# Shaping a minibinder against a nucleoside phosphorylase

A lysine stands on one strand of the target, offering its positive charge to a pair of aspartates in the binder. It belongs to a nucleoside phosphorylase from Arcobacteraceae, and the sequence shown may be a single domain of that protein. The binder is a 74-residue minibinder. Nothing here comes from experiment: all structures and binding effects are computed predictions.

Target sequence: MSNKTLIHSALLCECQCLIDFFKLKQDKSCSAFKLYHNETIVLVVSGIGKENTINALRFAFEHFAIKKAINIGIAGCKDEAIKIGTLFCTNKQIENLHFTTLTTIDKPLDKKDNLKTTLVDMEAFYFEEYCKQYCENITVLKVVSDYLDTNIPKKSFIIDLIRKSFNQWKNLI

Starting binder: VIYHAVYIYRFIQILRKMGFLNADSDDYVGMDPKELYDALEAALASDNGRKASPEERAAGEELLRLLQEAIKQQ

In silico complex, binder last:
Amino acid sequence: MSNKTLIHSALLCECQCLIDFFKLKQDKSCSAFKLYHNETIVLVVSGIGKENTINALRFAFEHFAIKKAINIGIAGCKDEAIKIGTLFCTNKQIENLHFTTLTTIDKPLDKKDNLKTTLVDMEAFYFEEYCKQYCENITVLKVVSDYLDTNIPKKSFIIDLIRKSFNQWKNLI
Amino acid sequence: VIYHAVYIYRFIQILRKMGFLNADSDDYVGMDPKELYDALEAALASDNGRKASPEERAAGEELLRLLQEAIKQQ
Repeated sequence: MSNKTLIHSALLCECQCLIDFFKLKQDKSCSAFKLYHNETIVLVVSGIGKENTINALRFAFEHFAIKKAINIGIAGCKDEAIKIGTLFCTNKQIENLHFTTLTTIDKPLDKKDNLKTTLVDMEAFYFEEYCKQYCENITVLKVVSDYLDTNIPKKSFIIDLIRKSFNQWKNLI
Repeated sequence: VIYHAVYIYRFIQILRKMGFLNADSDDYVGMDPKELYDALEAALASDNGRKASPEERAAGEELLRLLQEAIKQQ
């Protein structure tokens, strides 16, 4: 029977506030990626990109009974009118949450004008495609971090962006 | 920020193909281009790097070149 919420982030800084708020304990027996859990939550910190995402999700679905799955992370945004820190759900419309569209990439975009969606990330497509095989309640949440640039983020900046969004989506957990 | 994540992703892929199987995105996401360059150069000079296939070594050396350009633009 499904009894846990799976939460996926690529990077620890994208989910540090969850570890702190829910007092999640690290399962150090997992060496391939970072794994945290408590009685109701499984958090996988996969690393960036397709292979890392799929590997962490496969492990989670094989070892835990999952009733719903949430991806939370940052995303680049082509629309500079949208403020840094704005939270979107990208796979479904949820009351009181903004909705927009997202493209998952593995390489830099050749031309921004060919991008058909507002947001860009590196995991959401793979998260959604994997999780839909095993789970009906799937939510992709992204916080705008940048306007499609090469700037090097401080971890504290990313932690703060996610932390400030948390009250908007914590009830989905 | 998003394109920095792309560089980290490619960097990790190269390291793992050379046999650095525990390479973790979290260890590298905060590194600037010079720090990434130094880490990749050390990996290519290591025993794992010396044993890497010509294709794997070429991918690493191309990323070094891209990182060198990023260093110049700082």

That lysine is the target's Lys34, and its partners are the binder's Asp24 and Asp26, in a loop that also reaches target Leu11, Leu12 and Lys155. The binder's first helix lies against target Ile48, Pro108 and Met122, while its N-terminus meets the target loop from Asp146 to Pro153.

Each design makes one replacement in the running best, initially the starting binder, and is compared with it. Only replacements predicted to be beneficial are carried forward.

## 1. Ile8Gly

What happens when position 8, in the binder's first helix, loses its side chain?

Result: Ile8Gly brings a large predicted loss. Ile8 rests against target Ile48, whereas the glycine design cannot be placed reliably on the target. Glycine removes the hydrophobic contact and tends to loosen helices, and either effect could be responsible.

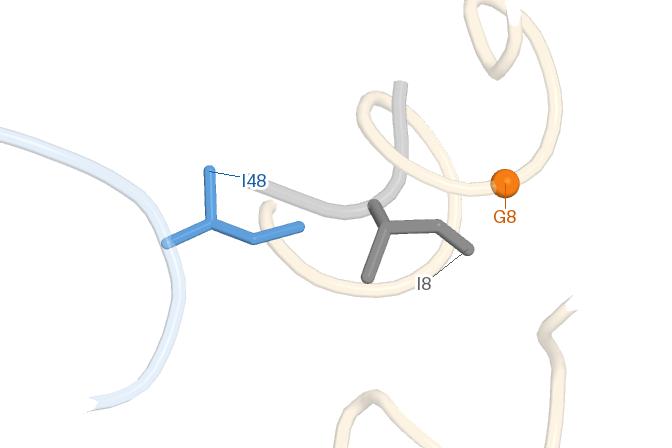
Ile8Gly beside target Ile48, with the old side chain in gray, the new one in orange and target residues in blue, as in all the close-ups. Dashes in these pictures mark polar contacts in a single prediction; only those that persist from model to model count as bonds in the text.

## 2. Tyr3Pro

How does proline fare at the start of the first helix?

Result: Tyr3Pro is predicted to be beneficial, and this design becomes the running best. Tyr3 lies against target Pro108, Leu148, Asp149 and Thr150, with a backbone hydrogen bond to Asp149. Proline gives up that bond and nestles among target Ile105, Val120 and Leu148. Its compact ring probably suits this hydrophobic patch, and proline is well tolerated at a helix's beginning.

Elsewhere, binder Ile2 gains contact with target Ala75, and the backbone of binder Gly30 bonds to target Lys154. Binder Arg16 loses its hydrogen bond to target Asn52, and binder Asp26 its contact with target Leu11.

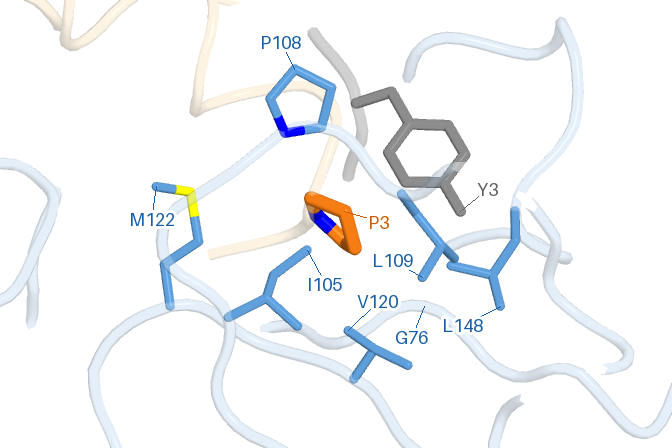
Tyr3Pro with target residues including Ile105, Pro108, Val120 and Leu148.

## 3. Ala5Ile

What does a larger hydrophobic side chain do at position 5 of the same helix?

Result: With Ala5Ile, predicted binding is much weaker. Both alanine and isoleucine touch target Ile48, but binder Ile8 now loses its own contact with that residue. The branched newcomer may crowd a space that a methyl group fills adequately.

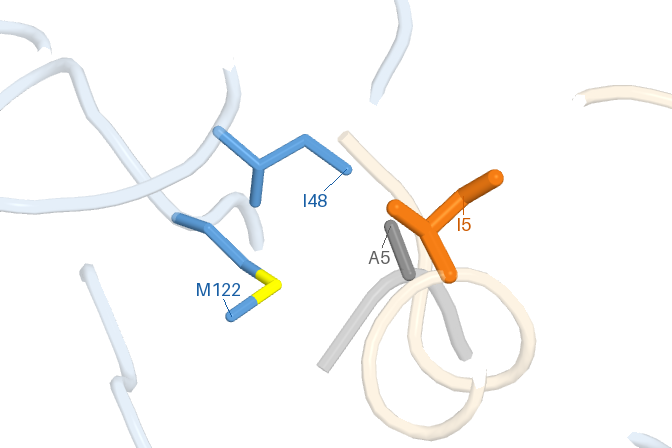
Ala5Ile near target Ile48 and Met122.

## 4. Tyr7Phe

Does the hydroxyl of Tyr7, also in the first helix, matter?

Result: Tyr7Phe is predicted to be strongly deleterious. Tyrosine leans on target Pro108, a common pairing of aromatic and proline rings, while phenylalanine keeps no consistent hold on the target. The hydroxyl may help position the ring, although it shows no hydrogen bond to the target.

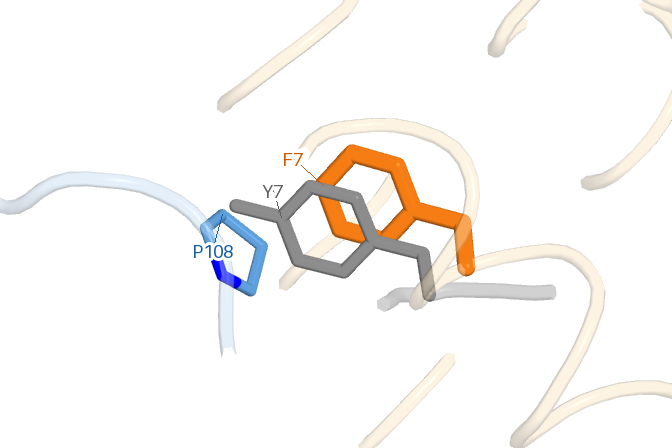
Tyr7Phe beside target Pro108.

## 5. Gln74Leu

What follows from making the binder's last residue hydrophobic?

Result: Gln74Leu gives a large predicted loss. Glutamine and leucine each only graze target Thr150, and binder Asp26 even regains contact with target Leu11. The contacts do not explain this outcome.

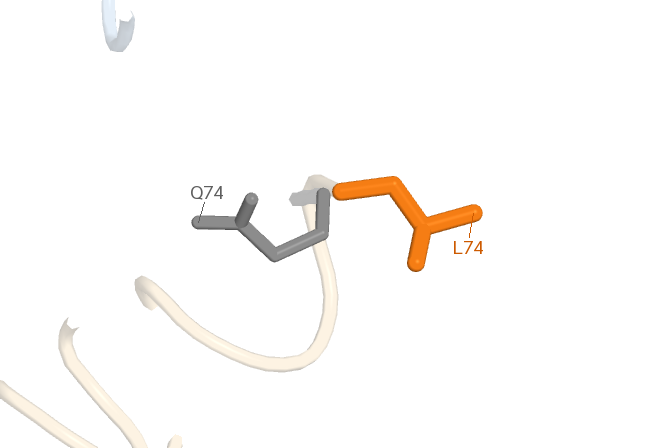
Gln74Leu, with the old binder laid onto the new pose and no target residue near enough to draw.

## 6. Gln74Lys

And a positive charge at that same end?

Result: Predicted binding is weaker with Gln74Lys, though less so than with leucine. Lysine also just brushes target Thr150. At the other terminus, binder Val1, Ile2 and Val6 pick up target Leu148, Pro108 and Ile105, respectively, and Ile2 leaves target Ala75. These distant shifts offer no clear reason for preferring glutamine.

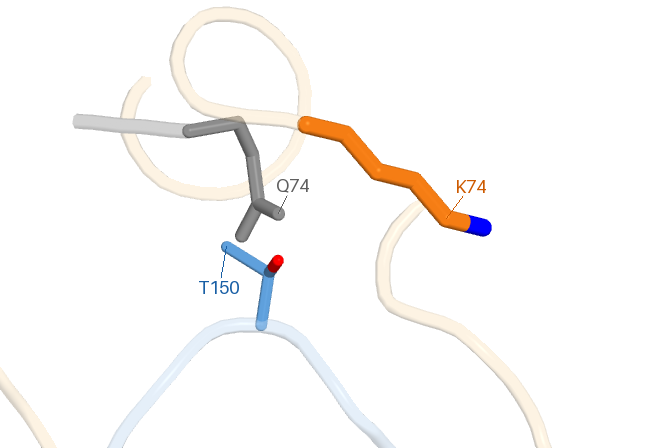
Gln74Lys near target Thr150.

## 7. His4Leu

How does leucine compare with histidine in the helix's first turn?

Result: His4Leu is predicted to be strongly deleterious. Both side chains contact target Ile152, and the bond from binder Arg16 to target Asn52 returns. Hydrophobic contact alone thus seems insufficient: histidine's flat, polar ring may better suit a target loop with exposed backbone groups.

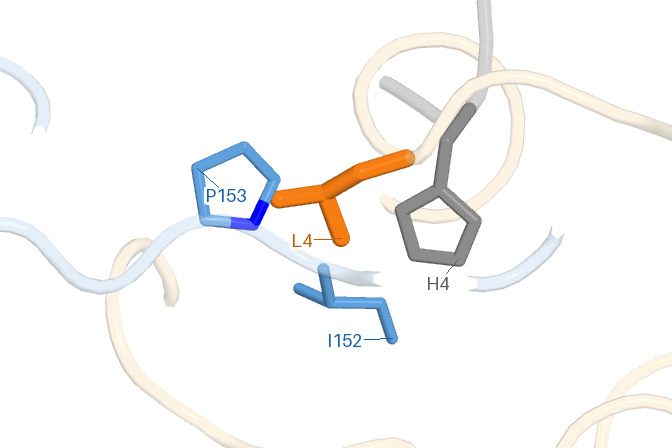
His4Leu with target Ile152 and Pro153.

## 8. Met31Phe

What does an aromatic ring do at loop position 31?

Result: The predicted loss from Met31Phe is large. Either residue only skims target Ile152. Binder His4, however, leaves Ile152 for target Leu148 and Asp149, hydrogen bonding to the latter's backbone. The rigid ring may disturb nearby binder residues where flexible methionine can adapt.

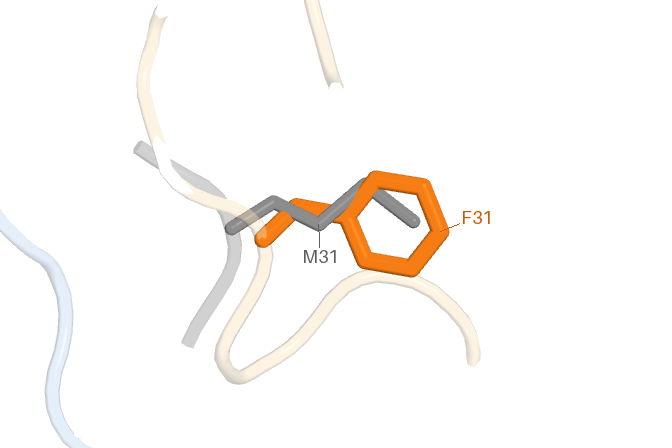
Met31Phe, with no target residue close enough to be shown.

## 9. Ile8Met

How does a flexible, unbranched side chain fare at helix position 8?

Result: Ile8Met weakens predicted binding. Isoleucine's firm contact with target Ile48 gives way to glancing contacts with Ile48 and Leu11. Methionine costs less than glycine, suggesting that hydrophobic bulk helps here and that isoleucine's shape delivers it best.

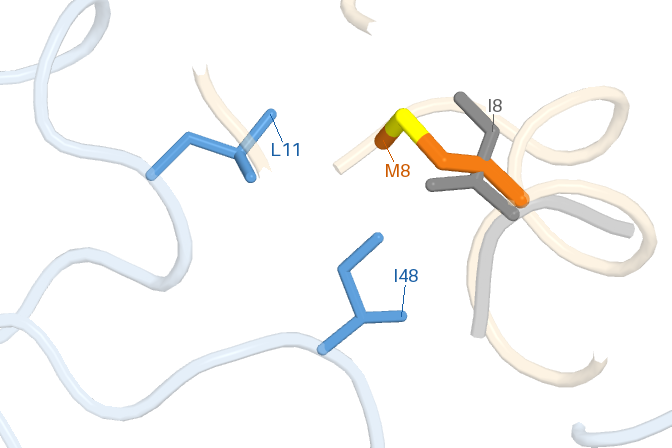
Ile8Met near target Leu11 and Ile48.

## 10. Val29Thr

What if loop residue Val29 trades a methyl group for a hydroxyl?

Result: Val29Thr makes predicted binding much weaker. Valine touches target Leu11 and Lys155, while threonine keeps only Lys155. The two are similar in shape, so the likely problem is polarity beside a leucine. The binder's N-terminus also shifts: Val1 meets target Lys112 and Leu148, and Ile2 exchanges target Ala75 for Pro108.

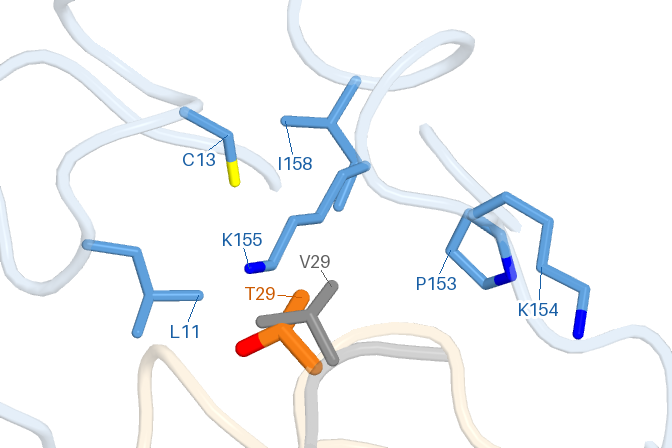
Val29Thr with target residues including Leu11, Cys13 and Lys155.

## 11. Asp26Arg

What is the effect of reversing the charge at loop position 26?

Result: Asp26Arg produces a large predicted loss. Aspartate forms a salt bridge with target Lys34, touches target Leu12 and hydrogen bonds to its backbone, and uses its own backbone to bond to target Lys155. With arginine, no dependable binding arrangement emerges. A long, positive side chain is plausibly repelled by these lysines.

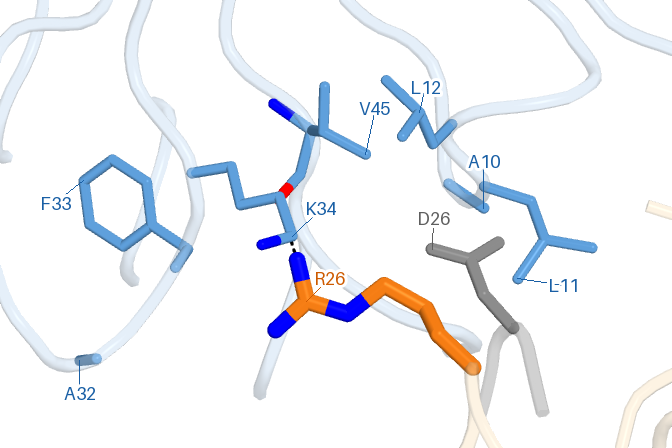
Asp26Arg with target residues including Leu11, Leu12 and Lys34.

## 12. Asp26His

How does a largely uncharged, polar ring do in the same place?

Result: Asp26His is predicted to be deleterious, though less than arginine. Histidine contacts target Leu11, Leu12, Cys13 and Lys155, keeps the backbone bond to Lys155, and hydrogen bonds to the backbone of Cys13 instead of Leu12. Binder Ile2 also gains target Ile152. The salt bridge with Lys34 is gone, and the added contacts apparently cannot make up for it.

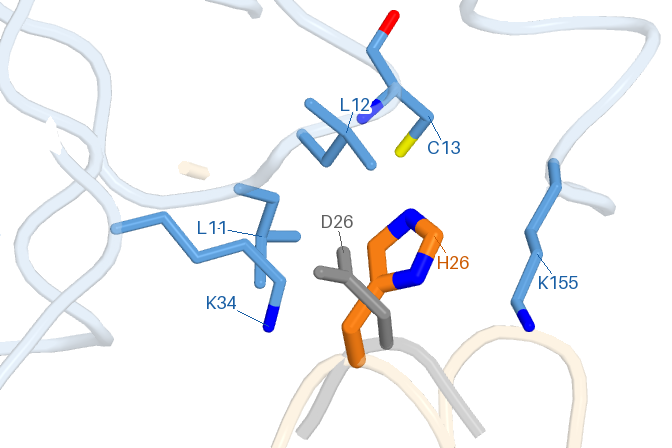
Asp26His among target Leu11, Leu12, Cys13, Lys34 and Lys155.

## 13. His4Asp

What about an acidic residue at helix position 4?

Result: Predicted binding is far weaker with His4Asp. Histidine sits against target Ile152, whereas aspartate only brushes the stretch from Asp149 to Ile152. Renewed contacts of binder Arg16 with target Asn52 and binder Asp26 with target Leu11 do not compensate. Taken with leucine, this suggests that the position needs both surface area and polarity, which histidine combines.

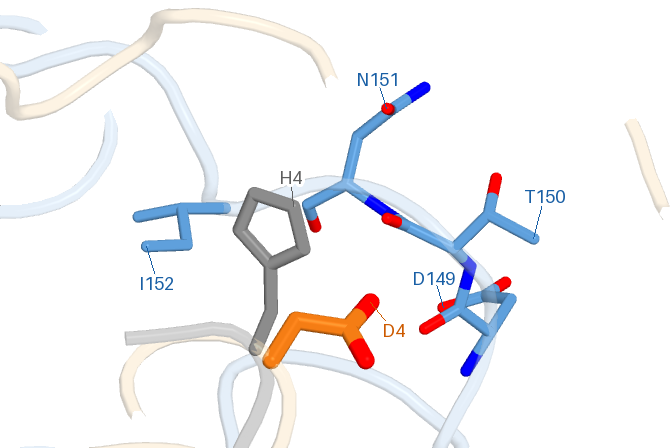
His4Asp beside target Asp149, Thr150, Asn151 and Ile152.

## 14. Asp26Pro

What happens when proline constrains the loop at position 26?

Result: Asp26Pro is predicted to be strongly deleterious, leaving the binder's placement uncertain. Proline cannot reproduce aspartate's salt bridge to target Lys34 or its side-chain bond to the target Leu12 backbone, and it may also bend the loop. Arginine, histidine and proline all lack the negative charge, a likely common cause of their predicted losses.

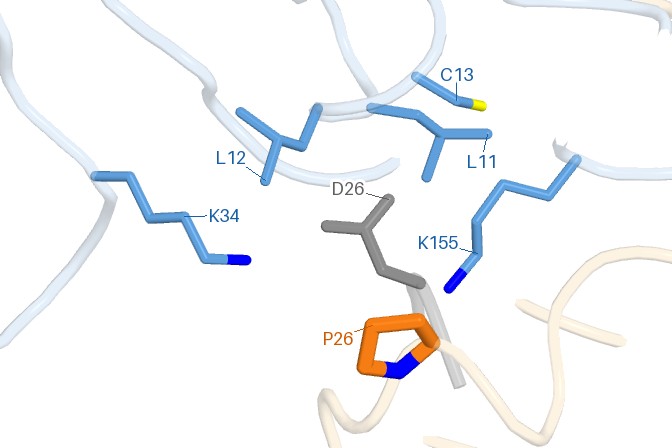
Asp26Pro, laid onto the earlier design's pose, with target Leu11, Leu12, Cys13, Lys34 and Lys155.

## 15. Pro3Ala

How does alanine compare with proline at the head of the helix?

Result: Pro3Ala brings a predicted loss. Contacts with target Ile105, Val120 and Leu148 give way to a faint touch on Thr150. Binder Val1 makes backbone bonds to target Asp149 and Asn151, and binder Arg16 bonds to target Asn52, but the Ile2 contact with target Ala75 and the Gly30 bond to target Lys154 vanish. Much of this reverses what proline brings, suggesting that its ring matters beyond merely being smaller than tyrosine.

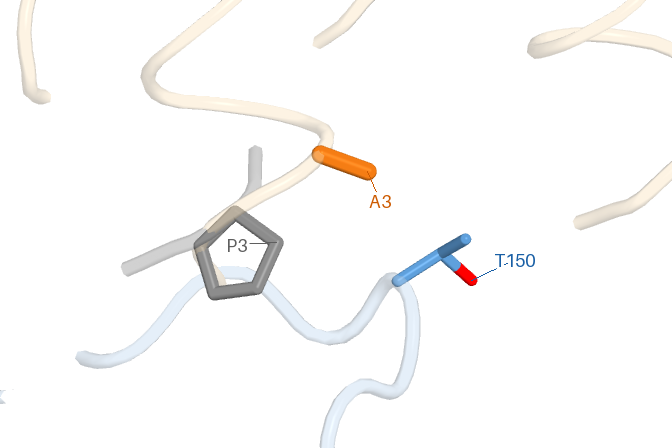
Pro3Ala near target Thr150, with the old binder laid onto the new pose.

## 16. Asp32Asn

Does the charge on loop residue Asp32 matter?

Result: Asp32Asn is predicted to be deleterious. Both residues make only marginal contact with target Ile152, and binder Arg16 regains its bond to target Asn52. Nothing in these contacts accounts for the difference.

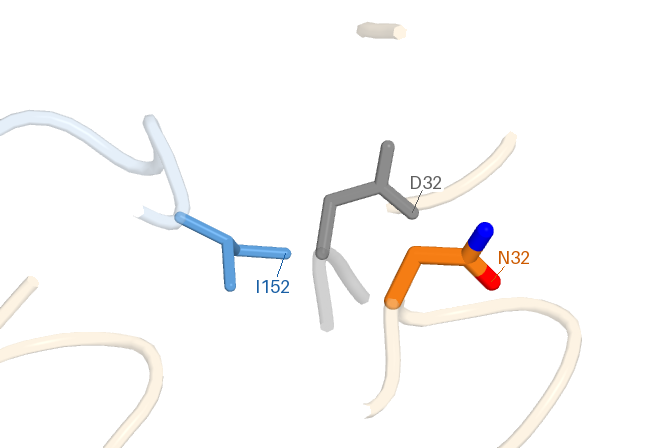
Asp32Asn near target Ile152.

## 17. Gly30Ala

What does adding a methyl group do at loop position 30?

Result: Gly30Ala causes a large predicted loss. The glycine backbone hydrogen bonds to target Lys154, while the alanine design finds no well-defined position on the target. The loop may need a backbone conformation that glycine adopts easily, or there may be no room for a side chain.

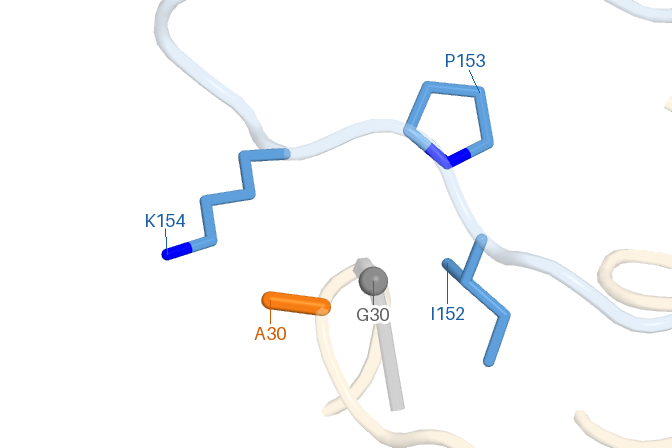
Gly30Ala beside target Ile152, Pro153 and Lys154.

## 18. Ile2Ser

How does a small polar residue fare just ahead of the first helix?

Result: Ile2Ser gives a predicted gain and becomes the running best. Isoleucine lies against target Ile74, Ala75 and Pro153. Serine gives up these contacts and hydrogen bonds to target Asp146, whose carboxylate is a natural partner for a hydroxyl. Binder His4 also gains contacts with target Asp146 and Thr150 and a hydrogen bond to the backbone of Asp149. The smaller residue may let the helix tip settle closer to this loop.

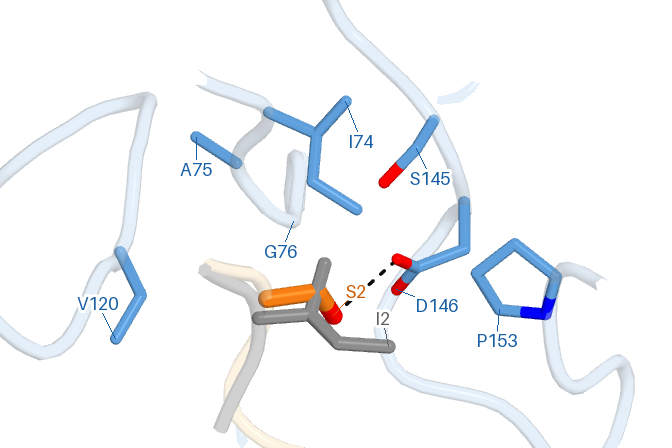
Ile2Ser with target residues including Ile74, Ala75, Asp146 and Pro153.

## The overall best design

The best design carries Ile2Ser/Tyr3Pro. Its predicted binding is much stronger than the starting binder's, and its interface is modelled with confidence.

Final binder: VSPHAVYIYRFIQILRKMGFLNADSDDYVGMDPKELYDALEAALASDNGRKASPEERAAGEELLRLLQEAIKQQ

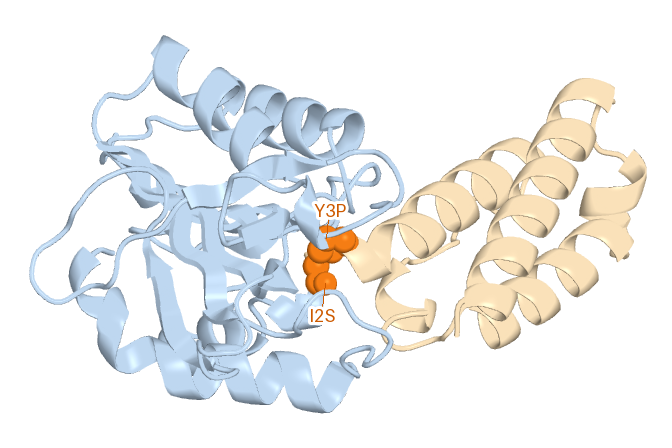
The whole final complex, with the target in pale blue, the binder in pale orange and side chains that differ from the start as orange spheres.

## What this target wants

At the binder's N-terminus, the predictions favor a small hydrogen-bonding residue at position 2 for target Asp146, and proline at position 3 for target Ile105, Val120 and Leu148. Histidine suits position 4, where it finally bonds to the backbones of target Asp149 and Asn151. Along the helix, they favor a small Ala5 and a branched Ile8 beside target Ile48, and Tyr7 against target Pro108. Binder Val1, Val6 and Tyr9 all contact target Met122 in the final model, but no alternatives to them are tested.

In the binder's loop, the predictions favor aspartate at position 26, joining Asp24 at target Lys34, a nonpolar Val29 against target Leu11, and glycine at position 30 by target Lys154. They argue against removing the charge at 26, adding bulk at 5 or 30, or making 29 polar. Even binder Met31, Asp32 and Gln74, at the fringe of the interface, score better in prediction than the replacements tried, so light contact is no assurance that a position is free to change.